Scientist: An arginine on one of the target's strands meets a pair of binder aspartates. The target is a Lachnospiraceae N-hydroxyarylamine O-acetyltransferase: MLEESFERLNKEQCATYLKRLGLSLPDQLSSGFLDKLIQTHLYKIPFENLDLIKDHKVISTDLETVYQKIVLGNRGGYCFELNALFLGLLRGLGYTAYPIACRVLMRPGLRMPTHRASVVCLEDRKYFCDVGYGGIACIRGAVMEPGKVTETEFGDFFFERECVGWLNFWYQSQKSGQEKPVKIFMVSEIPSAPVDFAPANEAMCRQGSMFYDKLIVQKMTPYGPVSIDGSCFTIRGKEGKRVSELSSREELLKILKEEFQIEISL

The starting minibinder has 75 residues: MTLTEFIEEVKRIKGDKSLSRDEIKNEVIELALDFHVKEESKEEKQKALKALRFLMADYDDPLVDVMIRRLRYMI

In silico complex, binder last:
Amino acid sequence: MLEESFERLNKEQCATYLKRLGLSLPDQLSSGFLDKLIQTHLYKIPFENLDLIKDHKVISTDLETVYQKIVLGNRGGYCFELNALFLGLLRGLGYTAYPIACRVLMRPGLRMPTHRASVVCLEDRKYFCDVGYGGIACIRGAVMEPGKVTETEFGDFFFERECVGWLNFWYQSQKSGQEKPVKIFMVSEIPSAPVDFAPANEAMCRQGSMFYDKLIVQKMTPYGPVSIDGSCFTIRGKEGKRVSELSSREELLKILKEEFQIEISL
Amino acid sequence: MTLTEFIEEVKRIKGDKSLSRDEIKNEVIELALDFHVKEESKEEKQKALKALRFLMADYDDPLVDVMIRRLRYMI
């Protein structure tokens, strides 16, 4: 019953999704291909809350709706859309995978789980997979073994045991001499059902949530994250990071099209 | 502390000639991690976050982006 509830795309949908990512079906389902799926998704499909900003209505997490919006409609989404869709791909391709609840630890204090991610079981290991956070992201499947480090071009990620059934997910930047890691999530080791996320999805779409009134659009690039946060545009390229202010709706729509390949009426 | 007062402290830290570039970044991050928002208008909080992005624009460390994301949860 529980495993049958996990998101799964059909073969045609998986083929279309892979084509959107510029990937071919592999000879075998490896951790290397998993890393390619995560990285290319993060590079090509943005995090965005445009529908919530435009309409102020609860965002649908129905898998068919999300597939039509994101894969066919060339949009992004937020965590409950992106990670549902990605789990659908993982399972549709034949990976053993399931959803887990995550508590965002970027504020003081313990908060309810308002994020979801996926776990891929491959051989004798579990890999944490998250394409939906909308901040710094691990561009690889992160090994869910306390003390093991997943190294990336954007820093190192590792797990630490919080208590029975819960792990802390840490980020440590190596790029500029930062020595102190930061906790990003507390993650569950127990599979959730997709329905378990419905209350949190509704809560994040209500007035008072950070997503309700504040535009966020973000994708990863080989140079790091590129984002719109309210009226602030941050771009990264060979020459480094630049920050600018968007002064009009026309400029916003231009950047959405040029940098994120999103065409939308606001 | 208000986000506006936080920004003034960031300016002070960035102006401290005894600190290296990495030390400045680390002190700003530590200040942000200990930060508790005092009452301030939503408009003032948004202005302060915008100012912070420009103040830290010359730091191309994704941890700076994470710090700013964290502060946004406080609005």
């Amino acid at each position: 019953m529980l495993e049958e509830s996990f998101e799964r795309l059909n073969k045609e949908q998986c083929a279309t999704y892979l084509k959107r990512l510029g990937l071919s079906l592999p000879d075998q389902l490896s951790s290397g291909f998993l890393d390619k799926l995560i990285q290319t998704h993060l590079y090509k499909i943005p995090f965005e809350n445009l529908d919530l900003i435009k309409d102020h209505k609860v965002i649908s997490t129905d898998l068919e709706t999300v597939y039509q919006k994101i894969v066919l409609g060339n949009r992004g989404g937020y965590c409950f859309e992106l990670n549902a869709l990605f789990l659908g791909l993982l399972r549709g391709l034949g990976y053993t995978a399931y959803p887990i609840a995550c508590r965002v630890l970027m504020r003081p204090g313990l908060r309810m789980p308002t994020h979801r991610a996926s776990v891929v079981c491959l051989e004798d290991r579990k890999y944490f997979c998250d394409v939906g956070y909308g901040g710094i992201a691990c561009i690889r499947g992160a090994v869910m073994e306390p003390g093991k480090v997943t190294e990336t071009e954007f820093g190192d990620f590792f797990f630490e045991r919080e208590c029975v059934g819960w792990l802390n997910f840490w980020y440590q930047s190596q790029k500029s001499g930062q020595e102190k890691p930061v906790k990003i999530f507390m993650v569950s080791e127990i599979p959730s059902a997709p329905v378990d996320f419905a209350p949190a999805n509704e809560a994040m779409c209500r007035q008072g949530s950070m997503f309700y009134d504040k535009l966020i659009v973000q994708k990863m690039t080989p140079y790091g994250p590129v984002s719109i946060d309210g009226s602030c545009f941050t771009i990264r390229g060979k020459e480094g990071k630049r920050v600018s202010e968007l002064s009009s709706r026309e400029e916003l729509l231009k950047i959405l099209k040029e940098e994120f390949q999103i065409e939308i009426s606001l | 502390m208000t986000l506006t007062e936080f920004i003034e402290e960031v300016k002070r830290i960035k102006g401290d000639k005894s600190l290296s570039r990495d030390e400045i970044k680390n002190e700003v991050i530590e200040l942000a991690l200990d930060f508790h928002v005092k009452e301030e208008s939503k408009e003032e909080k948004q202005k302060a976050l915008k100012a912070l992005r420009f103040l830290m624009a010359d730091y191309d460390d994704p941890l700076v982006d994470v710090m700013i994301r964290r502060l946004r949860y406080m609005i």

Colleague: Every structure here is computed, and every binding change reflects a model's assessment of the interface rather than a measurement. Swapped residues are always the binder's, and the partners they touch are the target's.

Scientist: In helix 4, Arg70 touches Pro108 and hydrogen-bonds to Met106's backbone, while Tyr73 meets Arg107 and Met210. Does Arg70→Pro + Tyr73→Trp damage the interface?

Colleague: Yes, predicted binding suffers. Tryptophan lies against Met210 and Phe211, but proline only grazes Arg107, and both positions lose their hydrogen bonds. Proline may distort the helix, though neither swap is isolated.

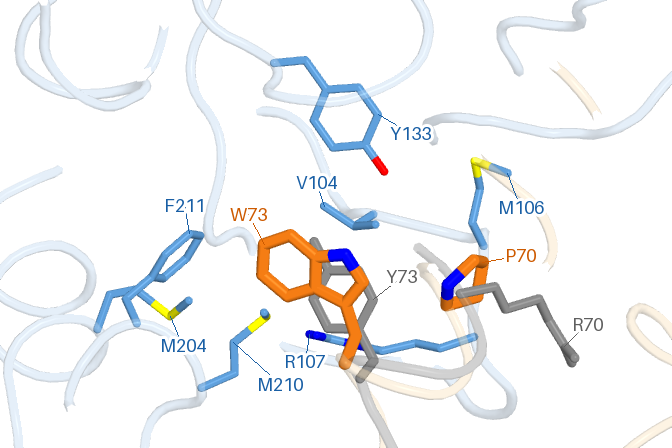
Arg70→Pro + Tyr73→Trp, with old side chains gray, new ones orange, and target residues including Met106, Arg107 and Met210 blue. The close-ups each come from a single predicted structure, whose polar contacts are dashed; the discussion ignores those that don't recur across predictions.

Scientist: In the loop, Ala57 touches Val243, and Asp60 forms salt bridges with Lys175 and Arg236. How does Ala57→Gln + Asp60→Gly compare with the start?

Colleague: It is predicted to bind far worse, with no reliable placement. Lost charge pairing, a looser loop or crowding by glutamine could each contribute.

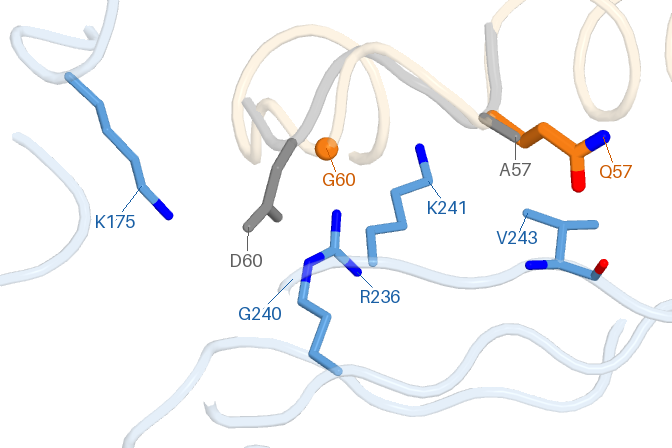
Ala57→Gln + Asp60→Gly laid onto the earlier pose, beside target Lys175, Arg236 and Val243.

Scientist: Asp65 in helix 4 pairs with Arg236 and Lys241. If we make Asp65→Ala, do we lose affinity?

Colleague: Yes, predicted affinity falls sharply, and the binder's position becomes uncertain. This lone swap suggests that the carboxylate anchors the helix to those positive charges.

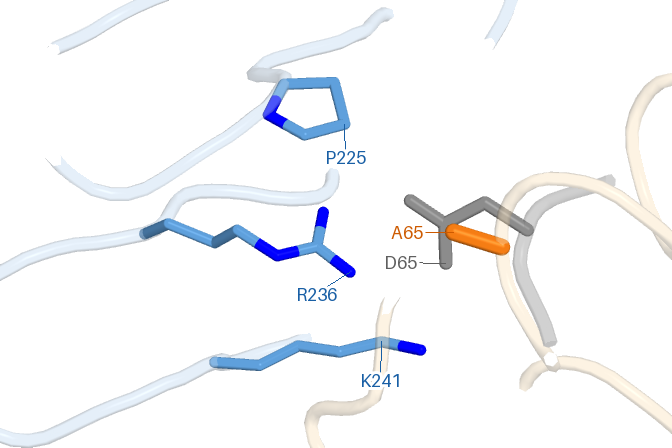
Asp65→Ala laid onto the earlier pose, beside target Pro225, Arg236 and Lys241.

Scientist: Back at the loop's contact with Val243, would ordering Ala57→Pro give me a better binder?

Colleague: No, a worse one is expected. There is no trustworthy pose to inspect, but proline may force an unsuitable backbone shape.

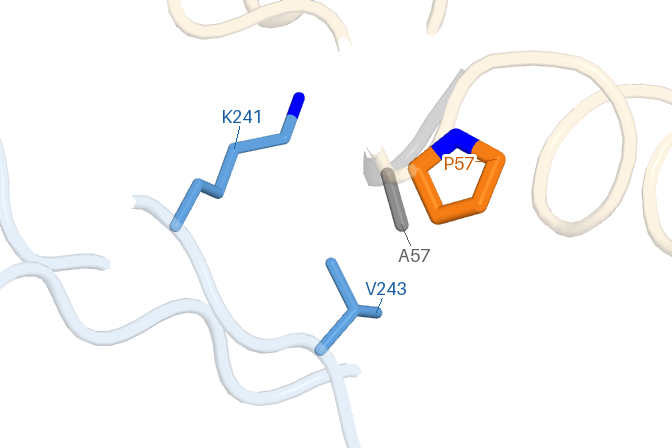
Ala57→Pro near target Lys241 and Val243.

Scientist: Arg69 in helix 4 hydrogen-bonds to Gly134's backbone. Does Arg69→Gln make the binder less sticky?

Colleague: No, it is modelled as stickier and becomes the current lead. Glutamine keeps that bond and adds packing against Met106, while several contacts elsewhere shift. A shorter, neutral side chain may suit this partly nonpolar spot.

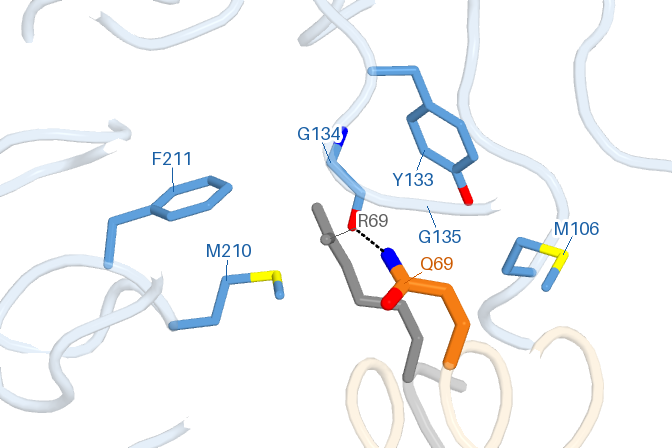
Arg69→Gln among target Met106, Tyr133 and Gly134.

Scientist: Leu33 in helix 2 has no steady partner, while Phe54 in helix 3 covers Val243, Ser244 and Glu245. Does Leu33→Tyr + Phe54→Met harm the interface?

Colleague: Yes, computed binding suffers. Tyrosine just brushes Pro108, methionine retains only Val243, and binder Met56 and Arg70 lose hydrogen bonds. Reduced coverage of the target's strand is a plausible cause, but either swap could matter.

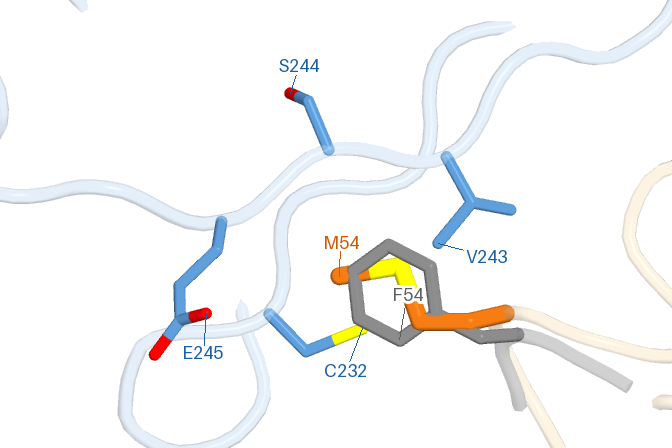
Phe54→Met beside target Val243, Ser244 and Glu245.

Scientist: Met56 in helix 3 makes a backbone hydrogen bond to Lys241, and Leu63 in helix 4 touches Ser173. How does Met56→Arg + Leu63→Ile compare with the current lead?

Colleague: Predicted binding is much worse, with no dependable pose. Arginine might be repelled by the target's lysine, or the beta-branched isoleucine might unsettle the helix.

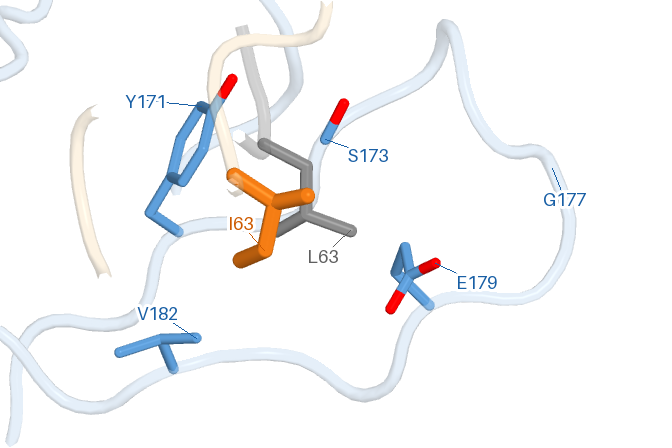
Leu63→Ile near target Tyr171, Ser173 and Val182.

Scientist: Ala57 rests on Val243, and Tyr73 now nestles among Val104, Met106, Tyr133 and Met210. Do we lose affinity with Ala57→Ile + Tyr73→Phe?

Colleague: Yes, predicted affinity drops steeply. Yet phenylalanine keeps tyrosine's partners and isoleucine adds Arg242, so the contacts don't explain it well. Extra bulk in the loop or the missing hydroxyl could be responsible.

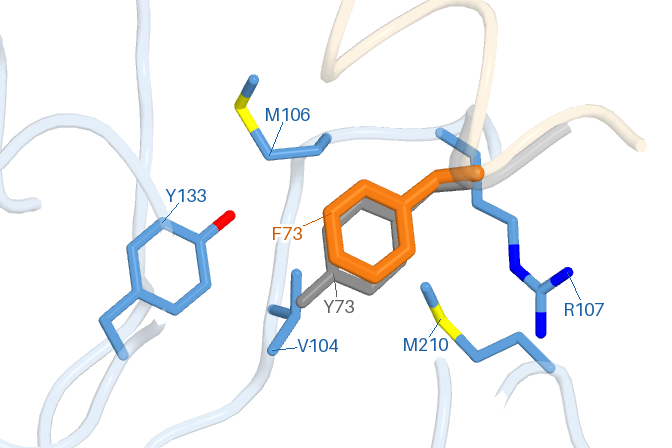
Tyr73→Phe among target Val104, Met106, Tyr133 and Met210.

Scientist: Gln46 in helix 3 only grazes Lys214. Would ordering Gln46→Glu improve on what I have?

Colleague: No, expect an equivalent binder, so the current lead stays. Glutamate forms a salt bridge with Lys214, but the cost of shedding water may cancel the benefit.

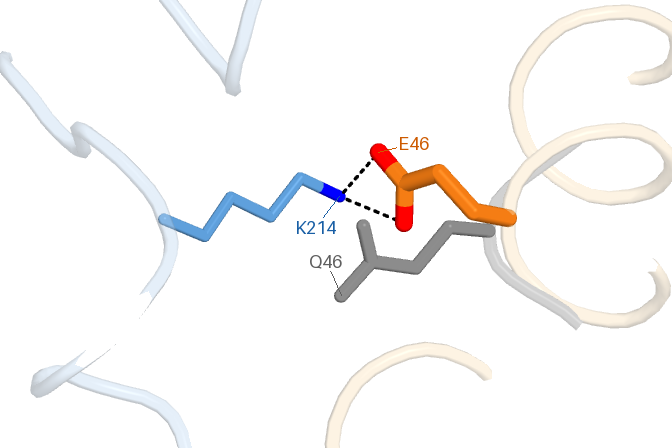
Gln46→Glu beside target Lys214.

Scientist: Phe54 spans Val243 through Glu245. Is the binder less sticky with Phe54→Leu?

Colleague: Yes, it is modelled as less sticky. Leucine scarcely reaches Val243, and new contacts from binder Gln69 and Met74 don't compensate. The ring's broad face probably matters beyond simple hydrophobicity.

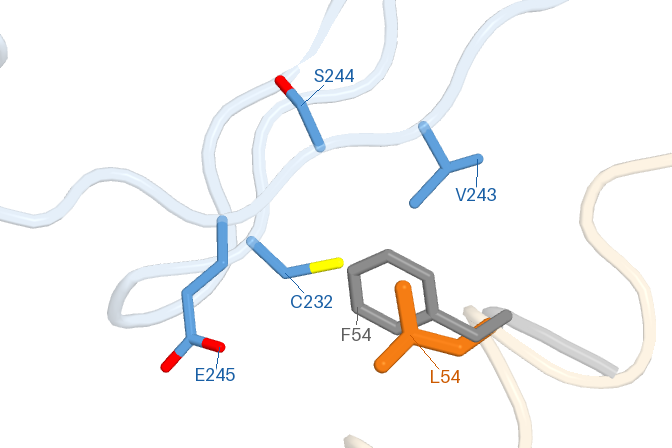
Phe54→Leu beside target Cys232, Val243 and Glu245.

Scientist: Arg53 in helix 3 forms a salt bridge with Asp229 and leans on Cys232. Does Arg53→Ala damage the interface?

Colleague: No, predicted binding holds, though the swap isn't kept. Alanine merely skims Cys232 and Val243, while binder Asp60 gains a backbone hydrogen bond to target Arg236. The lost salt bridge appears dispensable.

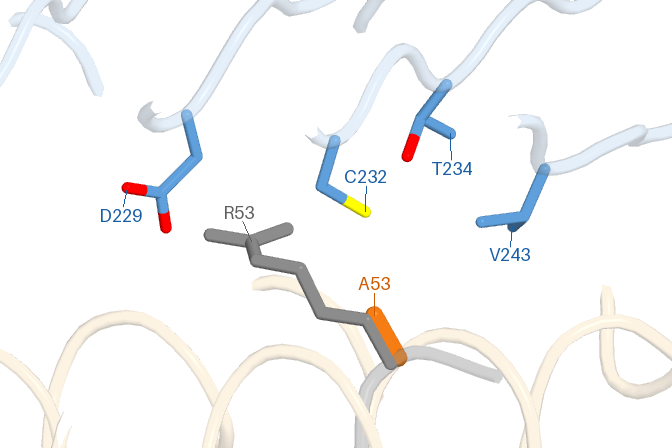
Arg53→Ala near target Asp229, Cys232 and Val243.

Scientist: Phe54 covers the Val243 strand, and loop residue Asp61 lightly touches Ser173 and Lys175. How does Phe54→Gln + Asp61→Tyr compare with the current lead?

Colleague: It is predicted to bind far worse and cannot be placed reliably. Losing the phenyl ring probably hurts, but the tyrosine's share is unknown.

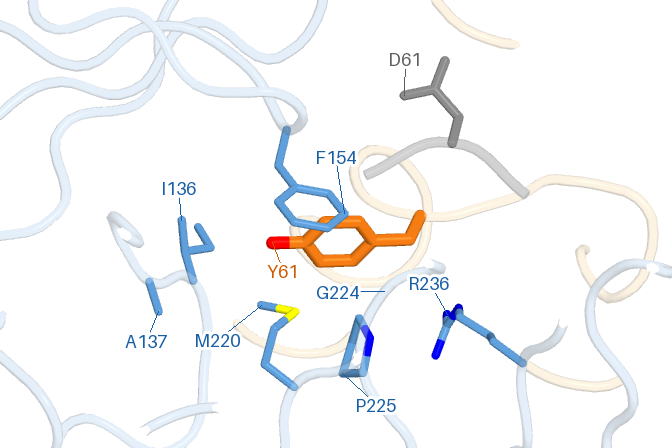
Asp61→Tyr near target Ile136, Phe154, Pro225 and Arg236.

Scientist: Val37 in helix 2 has no lasting target contact. If we make Val37→Glu, do we lose affinity?

Colleague: No, we gain predicted affinity, and this joins Arg69→Gln in the current lead. Glutamate has no steady partner either. Elsewhere, binder Lys25 pairs with target Glu179 and binder Lys50 reaches target Cys232, so the effect may be indirect.

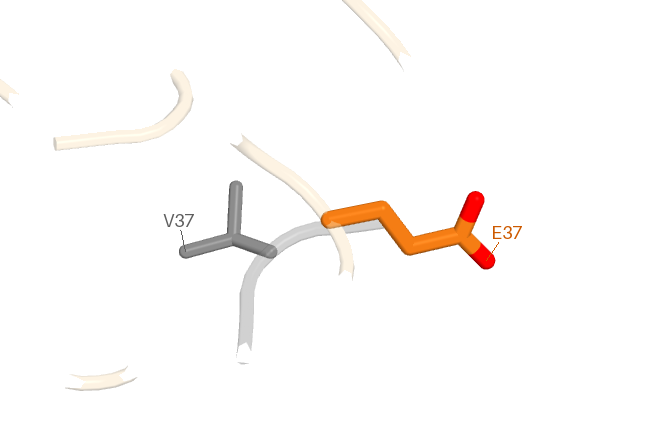
Val37→Glu, with no target residue close enough to draw.

Scientist: Pro62 in helix 4 sits against Tyr171. Would ordering Pro62→Trp give me a better binder?

Colleague: No, the prediction is a worse one. Tryptophan reaches Ile136, Phe154, Met220 and Pro225, so added packing is no guarantee. Perhaps proline's compact rigidity helps shape the start of the helix.

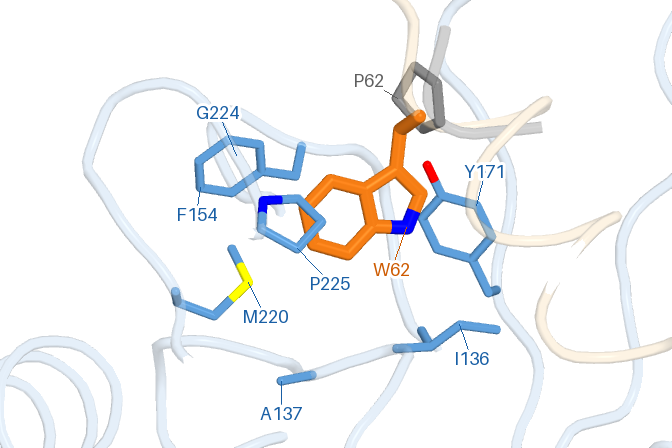
Pro62→Trp among target Ile136, Phe154, Tyr171 and Met220.

Scientist: Phe54 now touches Cys232 as well as Val243 through Glu245. Does Phe54→Asn leave the binder less sticky?

Colleague: Yes, it is computed to be less sticky. Asparagine hardly meets Val243, and binder Lys50 loses target Cys232. A small polar group apparently cannot cover this surface.

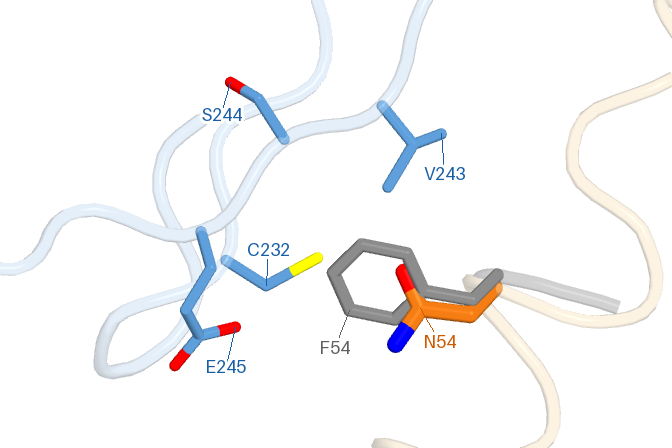
Phe54→Asn beside target Cys232, Val243 and Ser244.

Scientist: Arg53 still meets Asp229 and Cys232, while Leu63 lies against Ser173 and Glu179. Does Arg53→His + Leu63→Asp damage the interface?

Colleague: No, it is predicted to benefit binding, and both swaps are kept. Histidine hydrogen-bonds to Asp229 and retains Cys232, while aspartate rests against Gln178. Histidine may fit more neatly, or aspartate may suit that polar target loop, but neither can take sole credit.

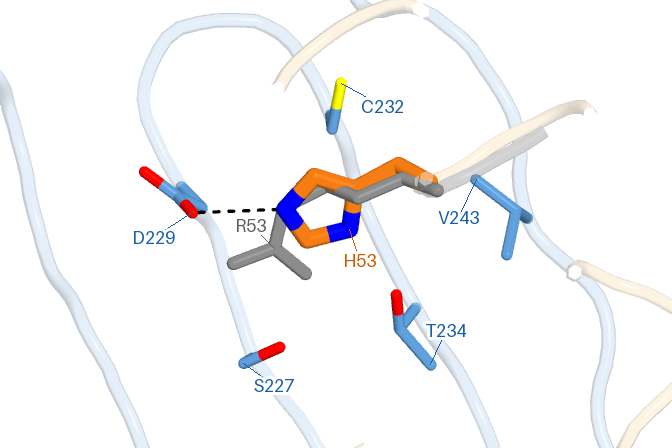
Arg53→His near target Asp229, Cys232 and Thr234.

Scientist: Which design comes out best overall?

Colleague: The one carrying Val37→Glu + Arg53→His + Leu63→Asp + Arg69→Gln. Its predicted binding is far better than the start's, with a confidently modelled interface: MTLTEFIEEVKRIKGDKSLSRDEIKNEVIELALDFHEKEESKEEKQKALKALHFLMADYDDPDVDVMIQRLRYMI

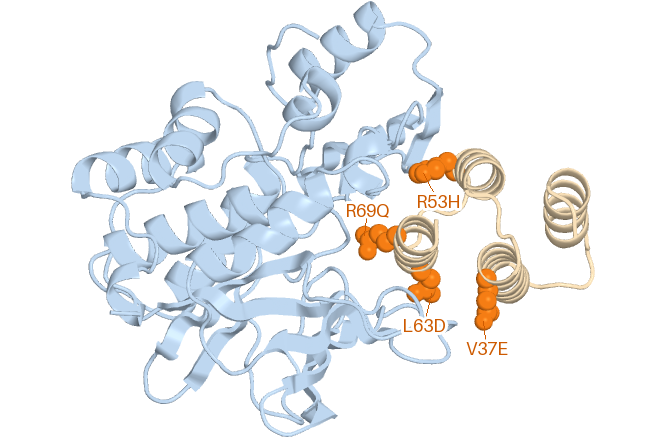
The final complex, with the target pale blue, the binder pale orange, and side chains that differ from the start as orange spheres.

Scientist: So what does this target want from a binder?

Colleague: The predictions most clearly favor an aspartate at binder position 65, facing target Arg236, and a broad aromatic ring at 54, covering the target's Val243 strand. They also prefer glutamine to arginine at 69, beside target Met106, and glutamate to valine at 37, away from direct contact.

With less certainty, because those swaps come in pairs, they favor binder Asp60 at the same target arginine, Arg70 against target Met106, and Tyr73 in the hydrophobic patch around target Met210. Binder His53 and Asp63 do well together.

They disfavor removing the charge at 65, shrinking Phe54, putting proline at 57 or placing tryptophan at 62. Bulk at 57 and proline at 70 are also suspect. Salt bridges differ in value too: adding one from 46 or removing one from 53 leaves predicted binding about the same, so the pairing to protect is the one at target Arg236.